Tuning a minibinder against a Paenibacillus UPF0102 protein

The binder covers a largely helical face of the Paenibacillus UPF0102 protein SAMN04487969_101395, along with a neighboring loop and nearby strand residues. It is a 70-residue minibinder that lays a five-stranded sheet across this surface. The structures are modeled, so every effect on binding is a prediction rather than a measurement.

Target sequence: MTNRKQDQPDLPSSKRADKRKWTGKLGEAAAEAYLLDAGYSIVERNWRCRSGELDLIVCGEDKLVFVEVRTRRSGGRFGTAAESVDWRKQKQVAETAQVYLKLTRQLERSIRFDVIAITLEHDDAIRELKHIIAAF

Starting binder: MRVRWEYSTQTLPLAEARRIIRAKRLRPYLEAPGGVRLRLYRSPDGRTNAILLRRGNRATLTGERFVDDQ

Backbone model:
Amino acid sequence: MTNRKQDQPDLPSSKRADKRKWTGKLGEAAAEAYLLDAGYSIVERNWRCRSGELDLIVCGEDKLVFVEVRTRRSGGRFGTAAESVDWRKQKQVAETAQVYLKLTRQLERSIRFDVIAITLEHDDAIRELKHIIAAF
Amino acid sequence: MRVRWEYSTQTLPLAEARRIIRAKRLRPYLEAPGGVRLRLYRSPDGRTNAILLRRGNRATLTGERFVDDQ
Repeated sequence: MTNRKQDQPDLPSSKRADKRKWTGKLGEAAAEAYLLDAGYSIVERNWRCRSGELDLIVCGEDKLVFVEVRTRRSGGRFGTAAESVDWRKQKQVAETAQVYLKLTRQLERSIRFDVIAITLEHDDAIRELKHIIAAF
Repeated sequence: MRVRWEYSTQTLPLAEARRIIRAKRLRPYLEAPGGVRLRLYRSPDGRTNAILLRRGNRATLTGERFVDDQ
């Protein structure tokens, strides 16, 4: 029997788990910074209900925009094609947005679903940020 | 006993965010393109990390749970 998978802070495995959470948080912060510079205001971060989580909800002029943030590190061999379009995730986000709109009494609001895709270098520099307006 | 490694995000006055960064002895190591809005910090031993997102006199600080003074 092996005890390698215990949640002991072993250098490779504990560093990897910490790195993935950090990568996600950094991507969300970068997306928020981009959206602020683009003139949006931030309405919600990481809004959650039973249906799922909404990464960012922003407001631009007369639209409420639900932004899904997707972050990866440069040199990722697998997952690029799997991350491009996931209709199951799109459906989950849309359903979660309906819950948010109902709870906040904004069902008649003009809305949009965007994606911000971020590629980070291994040293946390942003290699690329793509804002895909009306992605679904 | 678990090691605490949960990250939290809070919005607070920029001066308070800077005090927390200094109190935890964090040093800047990277600014995202566009300069002053987003800055990354870490401790000299690399174990504590933070992200500072600046919005005028306020900031969003993400990192280890950053709570008030004792």

Each design is made from, and compared with, the best binder so far, called the baseline.

The first substitution, L40Y, replaces a third-strand leucine that rests on target L26. With it in place, the binder is predicted to bind far worse. No reliable pose emerges, perhaps because tyrosine is too bulky for the space beside the helix.

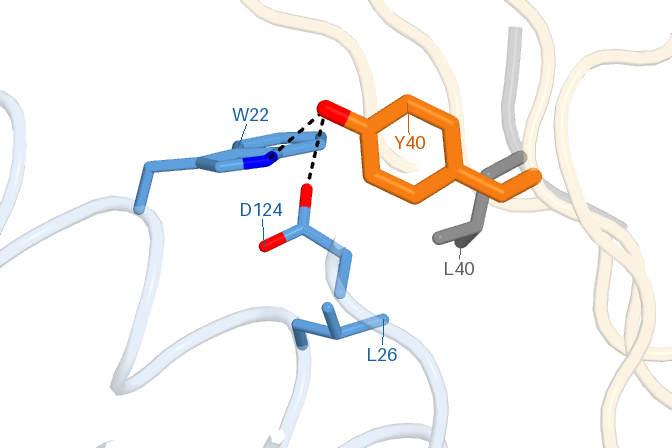
L40Y near target W22, L26 and D124, with the old side chain gray, the new one orange and target residues blue. The close-ups each come from a single predicted structure, whose polar contacts are dashed; the text counts only contacts that most of the models share.

L38I/L53F changes two leucines facing the helix: binder L38 touches target A30, and binder L53 touches target E32 and A33. When you put both into the binder, predicted affinity falls sharply. The model cannot place the binder with confidence, and either substitution could be responsible.

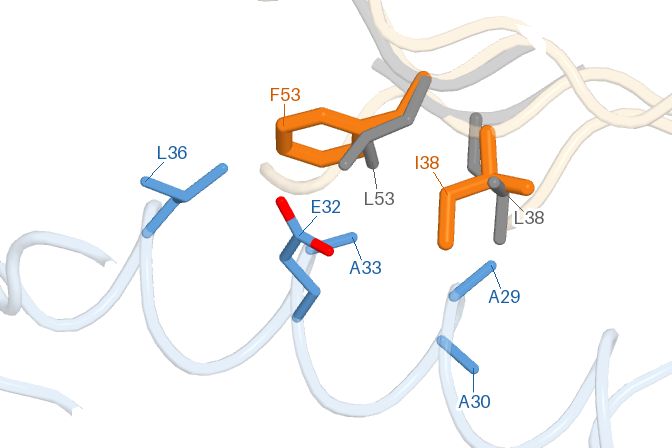
L38I/L53F, overlaid on the baseline pose, near target A30, E32 and A33.

L30S puts a small polar residue where a second-strand leucine meets target A125. Predicted affinity is roughly retained from the baseline. Serine only grazes target D123, D124 and A125, suggesting that the leucine contributes little. The starting binder remains the baseline.

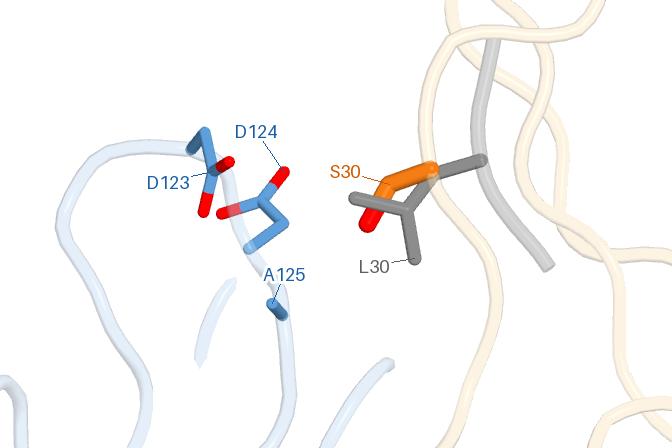
L30S beside target D123, D124 and A125.

M1Q/N49R changes the first residue, which has no lasting target contact, and a fourth-strand asparagine lying against target W22. With this pair, the binder is expected to bind better. The pose shifts, and arginine keeps the tryptophan contact while forming a salt bridge to target D124. Binder E64 also reaches target W22. Since the glutamine stays out of the interface, the new charge pair is the likelier cause, though it is not tested alone. Both substitutions carry forward.

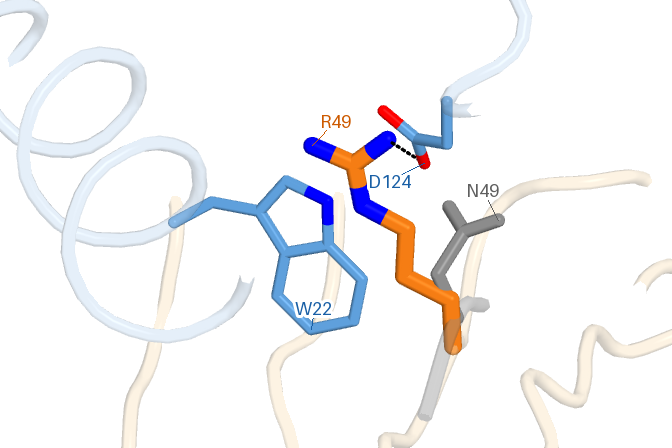
N49R with target W22 and D124, the earlier binder overlaid on the new pose.

G34K/G35F gives side chains to two loop glycines. The first makes a backbone hydrogen bond with target D37, which the second only brushes. When both go in, predicted affinity rises. In a shifted pose, lysine lies against target I126, and phenylalanine contacts target A33, Y34, I126 and L129. Covering this hydrophobic patch, which glycine cannot do, plausibly explains the pair's advantage. This design becomes the baseline.

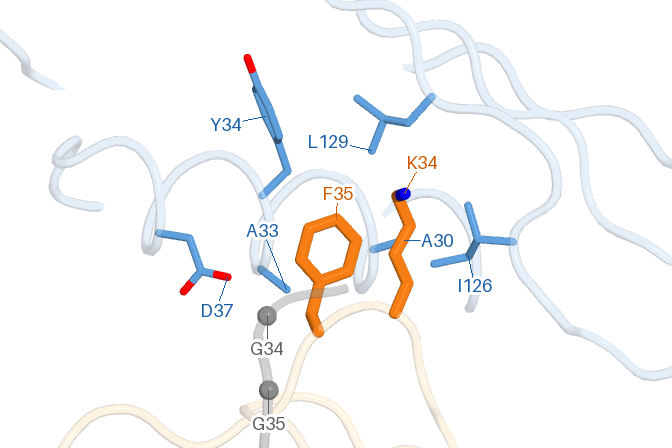
G34K/G35F among target A33, Y34, D37, I126 and L129.

L30G/T60S trims a leucine now touching target D124 and A125, and a fifth-strand threonine that skims target R45. Computed affinity stays about level, and the baseline is kept. Glycine loses the loop contacts, while serine skims the arginine as before. Again, binder position 30 seems to matter little.

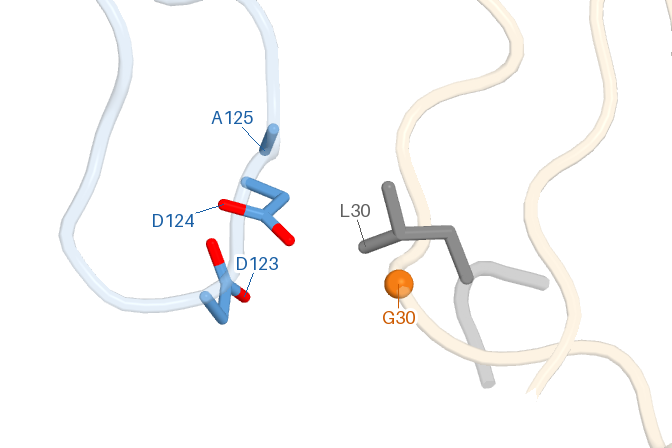
L30G beside target D123, D124 and A125.

W5A/L38Y removes a first-strand tryptophan that touches and hydrogen-bonds to target D18, and enlarges the leucine over target A29 and A30. With these in place, predicted binding is far worse. Alanine makes no steady contact, and tyrosine reaches target L26, A30 and I126. The pose shifts, and binder R37 leaves target A33 and L36. The missing tryptophan, crowding by tyrosine, or both may be the cause.

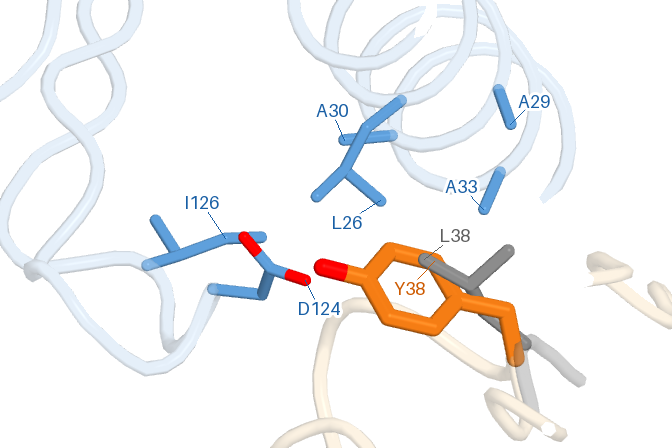
L38Y near target L26, A29, A30 and I126.

F35L/R37N alters the binder loop, where phenylalanine covers the hydrophobic patch and arginine lies across target A33 and L36, salt-bridging to target D37. When you make both substitutions, predicted affinity falls. Leucine touches target A30, A33 and Y34 but misses I126 and L129, and asparagine finds no steady partner. Shorter reach and the lost charge probably both contribute.

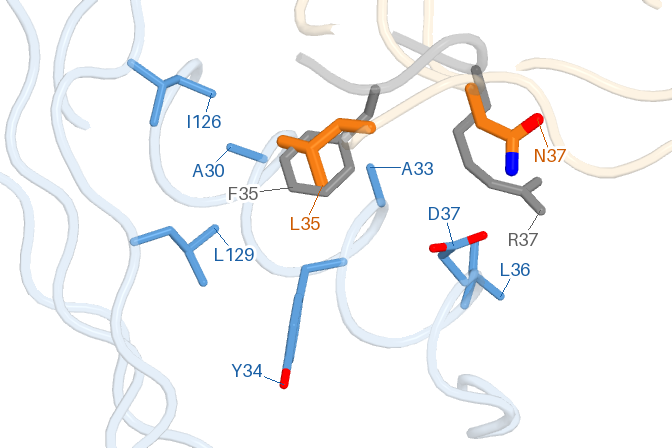
F35L/R37N with target A33, Y34, L36, D37, I126 and L129.

E6N/L38F changes a first-strand glutamate outside the interface and the leucine over target A29 and A30. Predicted affinity is greatly diminished versus the baseline. Like tyrosine, phenylalanine reaches target L26, A30 and I126, while binder F35 and R37 both lose target A33. A ring here may pry the neighboring loop off the helix, although neither aromatic residue is tested alone.

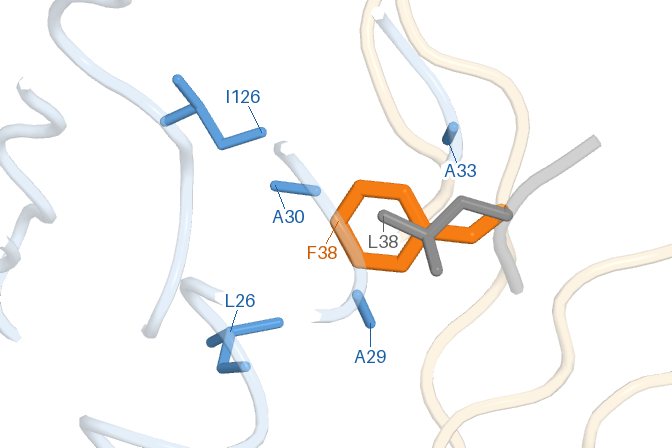
L38F near target L26, A30, A33 and I126.

L38M/L53K puts flexible side chains in place of the leucines covering target A29, A30, E32 and A33. With this pair, the binder is expected to bind far worse. There is no dependable pose to interpret. Leucine may simply fit the flat, alanine-rich surface better than a longer or charged side chain.

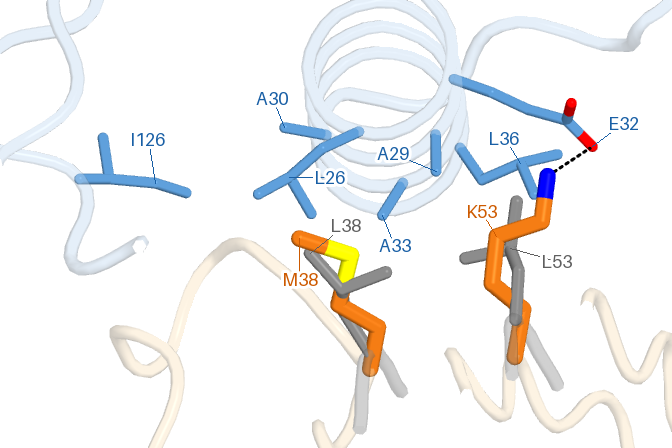
L38M/L53K near target A29, A30, E32 and A33.

R37K/T62Q replaces the arginine paired with target D37 and a fifth-strand threonine resting on target K25. When both enter the binder, computed affinity drops steeply, and the pose becomes uncertain. Keeping the positive charge is not enough to preserve this design, but the glutamine could equally be at fault.

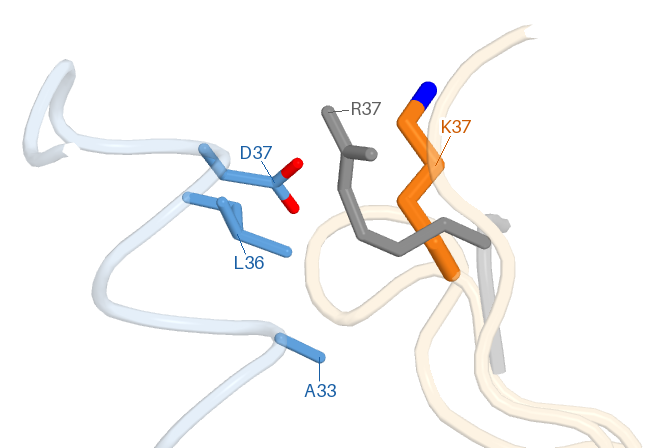
R37K, overlaid on the baseline pose, near target A33, L36 and D37.

Y7W/R54Q changes a first-strand tyrosine that contacts target K21, W22 and K25 and hydrogen-bonds to the backbone of target D18, plus an arginine outside the interface. Predicted affinity is far below the baseline. Tryptophan keeps the three packing partners but lacks the hydrogen bond, and glutamine makes no steady contact. The pose shifts, possibly to accommodate the larger ring.

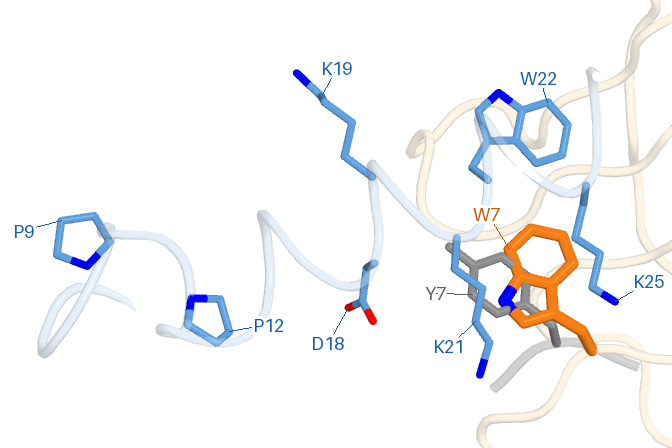
Y7W among target D18, K21, W22 and K25.

Y29F/L52R removes the second-strand hydroxyl that hydrogen-bonds to target D124, and replaces a fourth-strand leucine with no lasting target contact. With these substitutions, the binder is predicted to bind much worse. No trustworthy pose results. The lost bond may matter, or arginine may disturb the binder's own fold.

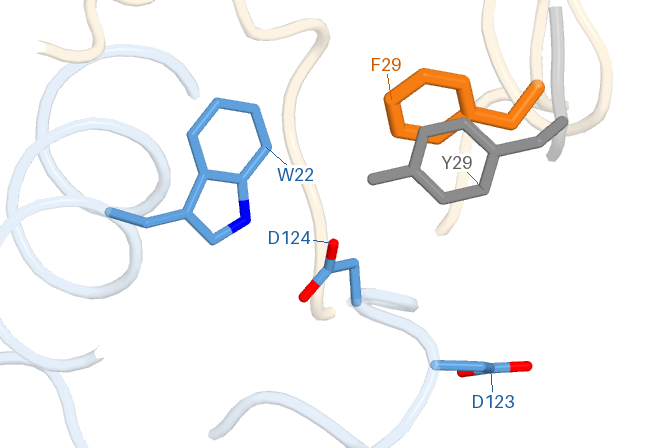
Y29F, overlaid on the baseline pose, near target W22, D123 and D124.

I51Y enlarges a fourth-strand isoleucine seated among target W22, K25, L26 and A29. When you put it in, predicted affinity falls sharply. Tyrosine keeps those neighbors and adds a hydrogen bond to the backbone of target K25. However, the pose shifts, and binder R37, R55 and T62 lose their packing against target A33, L36 and K25, respectively. A local gain apparently costs fit across the sheet.

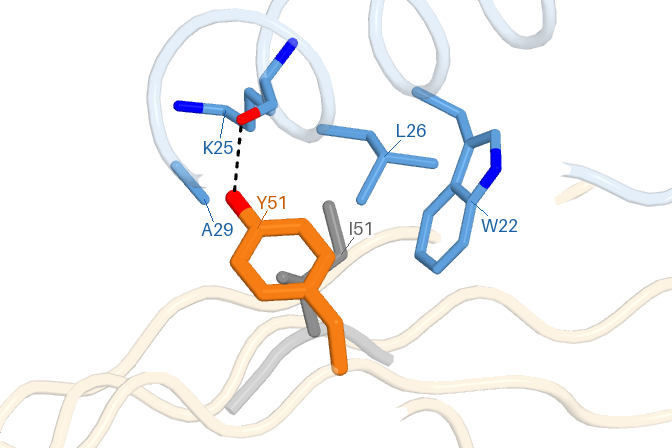
I51Y among target W22, K25, L26 and A29.

L38I/L53Y returns to the leucines over target A29, A30, E32 and A33. Modeled affinity is diminished versus the baseline. Isoleucine touches only target A30, while tyrosine meets target A33 and L36 and hydrogen-bonds to target D37. In the shifted pose, binder F35 trades target A33 and Y34 for R127 and E128, a displacement that may outweigh the new bond.

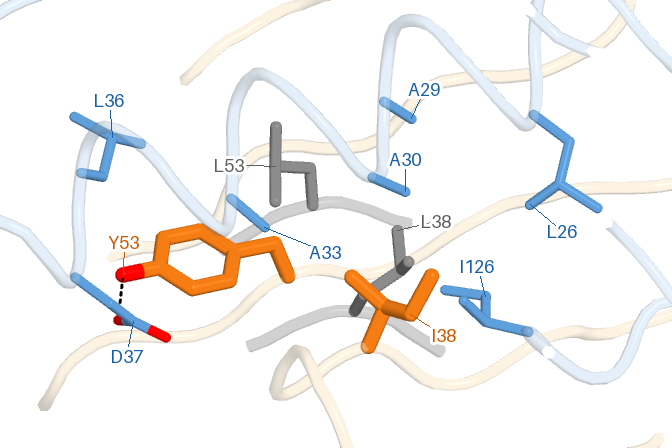
L38I/L53Y near target A30, A33, L36 and D37.

Y7Q/E64D replaces the tyrosine against target D18, K21, W22 and K25, and shortens a fifth-strand glutamate touching target W22. With both in place, the binder is expected to bind worse. The pose shifts, and aspartate still touches the tryptophan, but glutamine holds no steady contact. Loss of the aromatic packing is the likelier explanation.

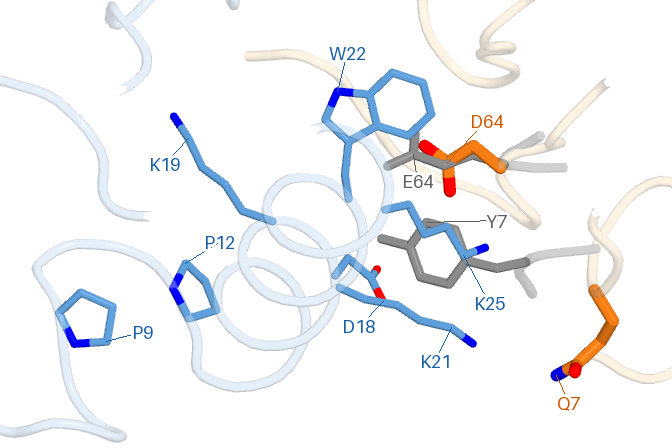
Y7Q/E64D near target D18, K21, W22 and K25.

G63T replaces a fifth-strand glycine that has no lasting target contact. When threonine goes in, predicted affinity rises. It makes no steady contact either, so the interface does not explain the gain. Threonine favors strands far more than glycine does and may steady the sheet. This design becomes the baseline.

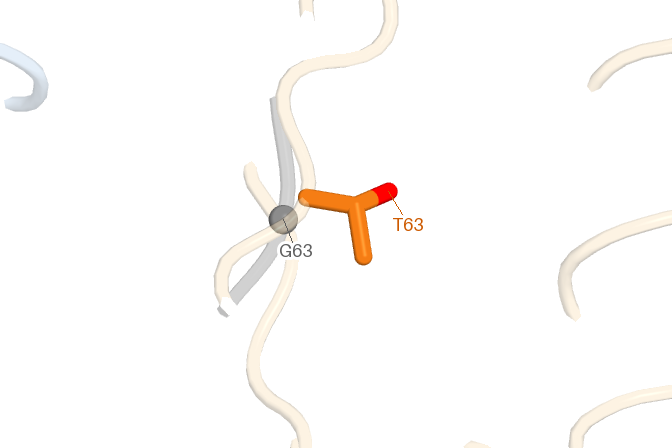
G63T, with no target residue close enough to be drawn.

Q10E/L30T changes a first-strand glutamine outside the interface and the leucine beside target A125. Predicted affinity is about the same, and neither substitution is kept. Glutamate stays clear of the target and threonine touches target D124, consistent with a tolerant position 30.

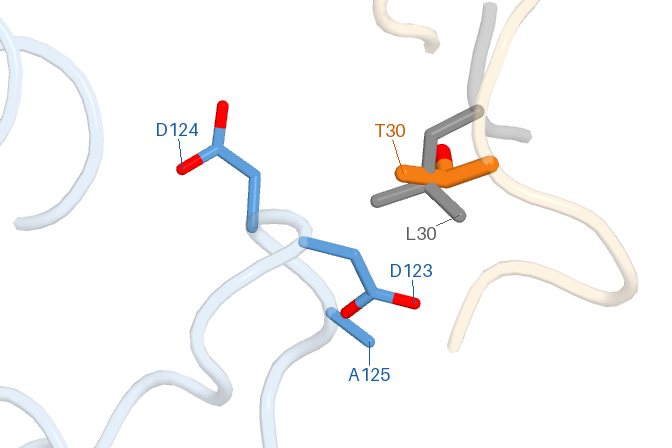
L30T beside target D123, D124 and A125.

The best design carries M1Q/G34K/G35F/N49R/G63T. It is predicted to bind far better than the start, and its interface is modeled with confidence.

Final binder: QRVRWEYSTQTLPLAEARRIIRAKRLRPYLEAPKFVRLRLYRSPDGRTRAILLRRGNRATLTTERFVDDQ

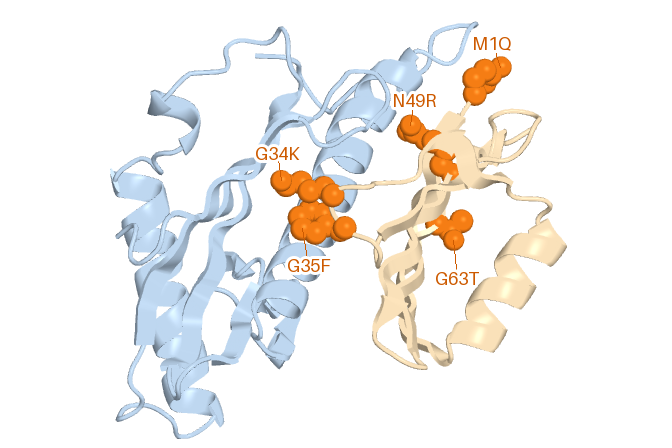
The final complex, with the target pale blue, the binder pale orange and side chains that differ from the start as orange spheres.

Against this target, the predictions favor medium-sized aliphatic side chains along the helix, with binder L38, L40, I51 and L53 covering the stretch from target W22 to A33. Larger residues belong around that center: tyrosine at binder position 7 against target K21 and W22, and phenylalanine at 35, alongside lysine at 34, over the patch formed by target A33, Y34, I126 and L129. Arginines at binder positions 37 and 49 pair with target D37 and D124, and binder Y29 adds a hydrogen bond to the latter.

The predictions also favor threonine over glycine at binder position 63, and allow several residues at 30. They disfavor tyrosine at 40 or 51 and, on the weaker evidence of paired substitutions, replacing binder W5, Y7, Y29, F35, R37, L38 or L53. Above all, they argue against aromatic bulk in the middle of the sheet, where new contacts tend to come at the expense of existing ones.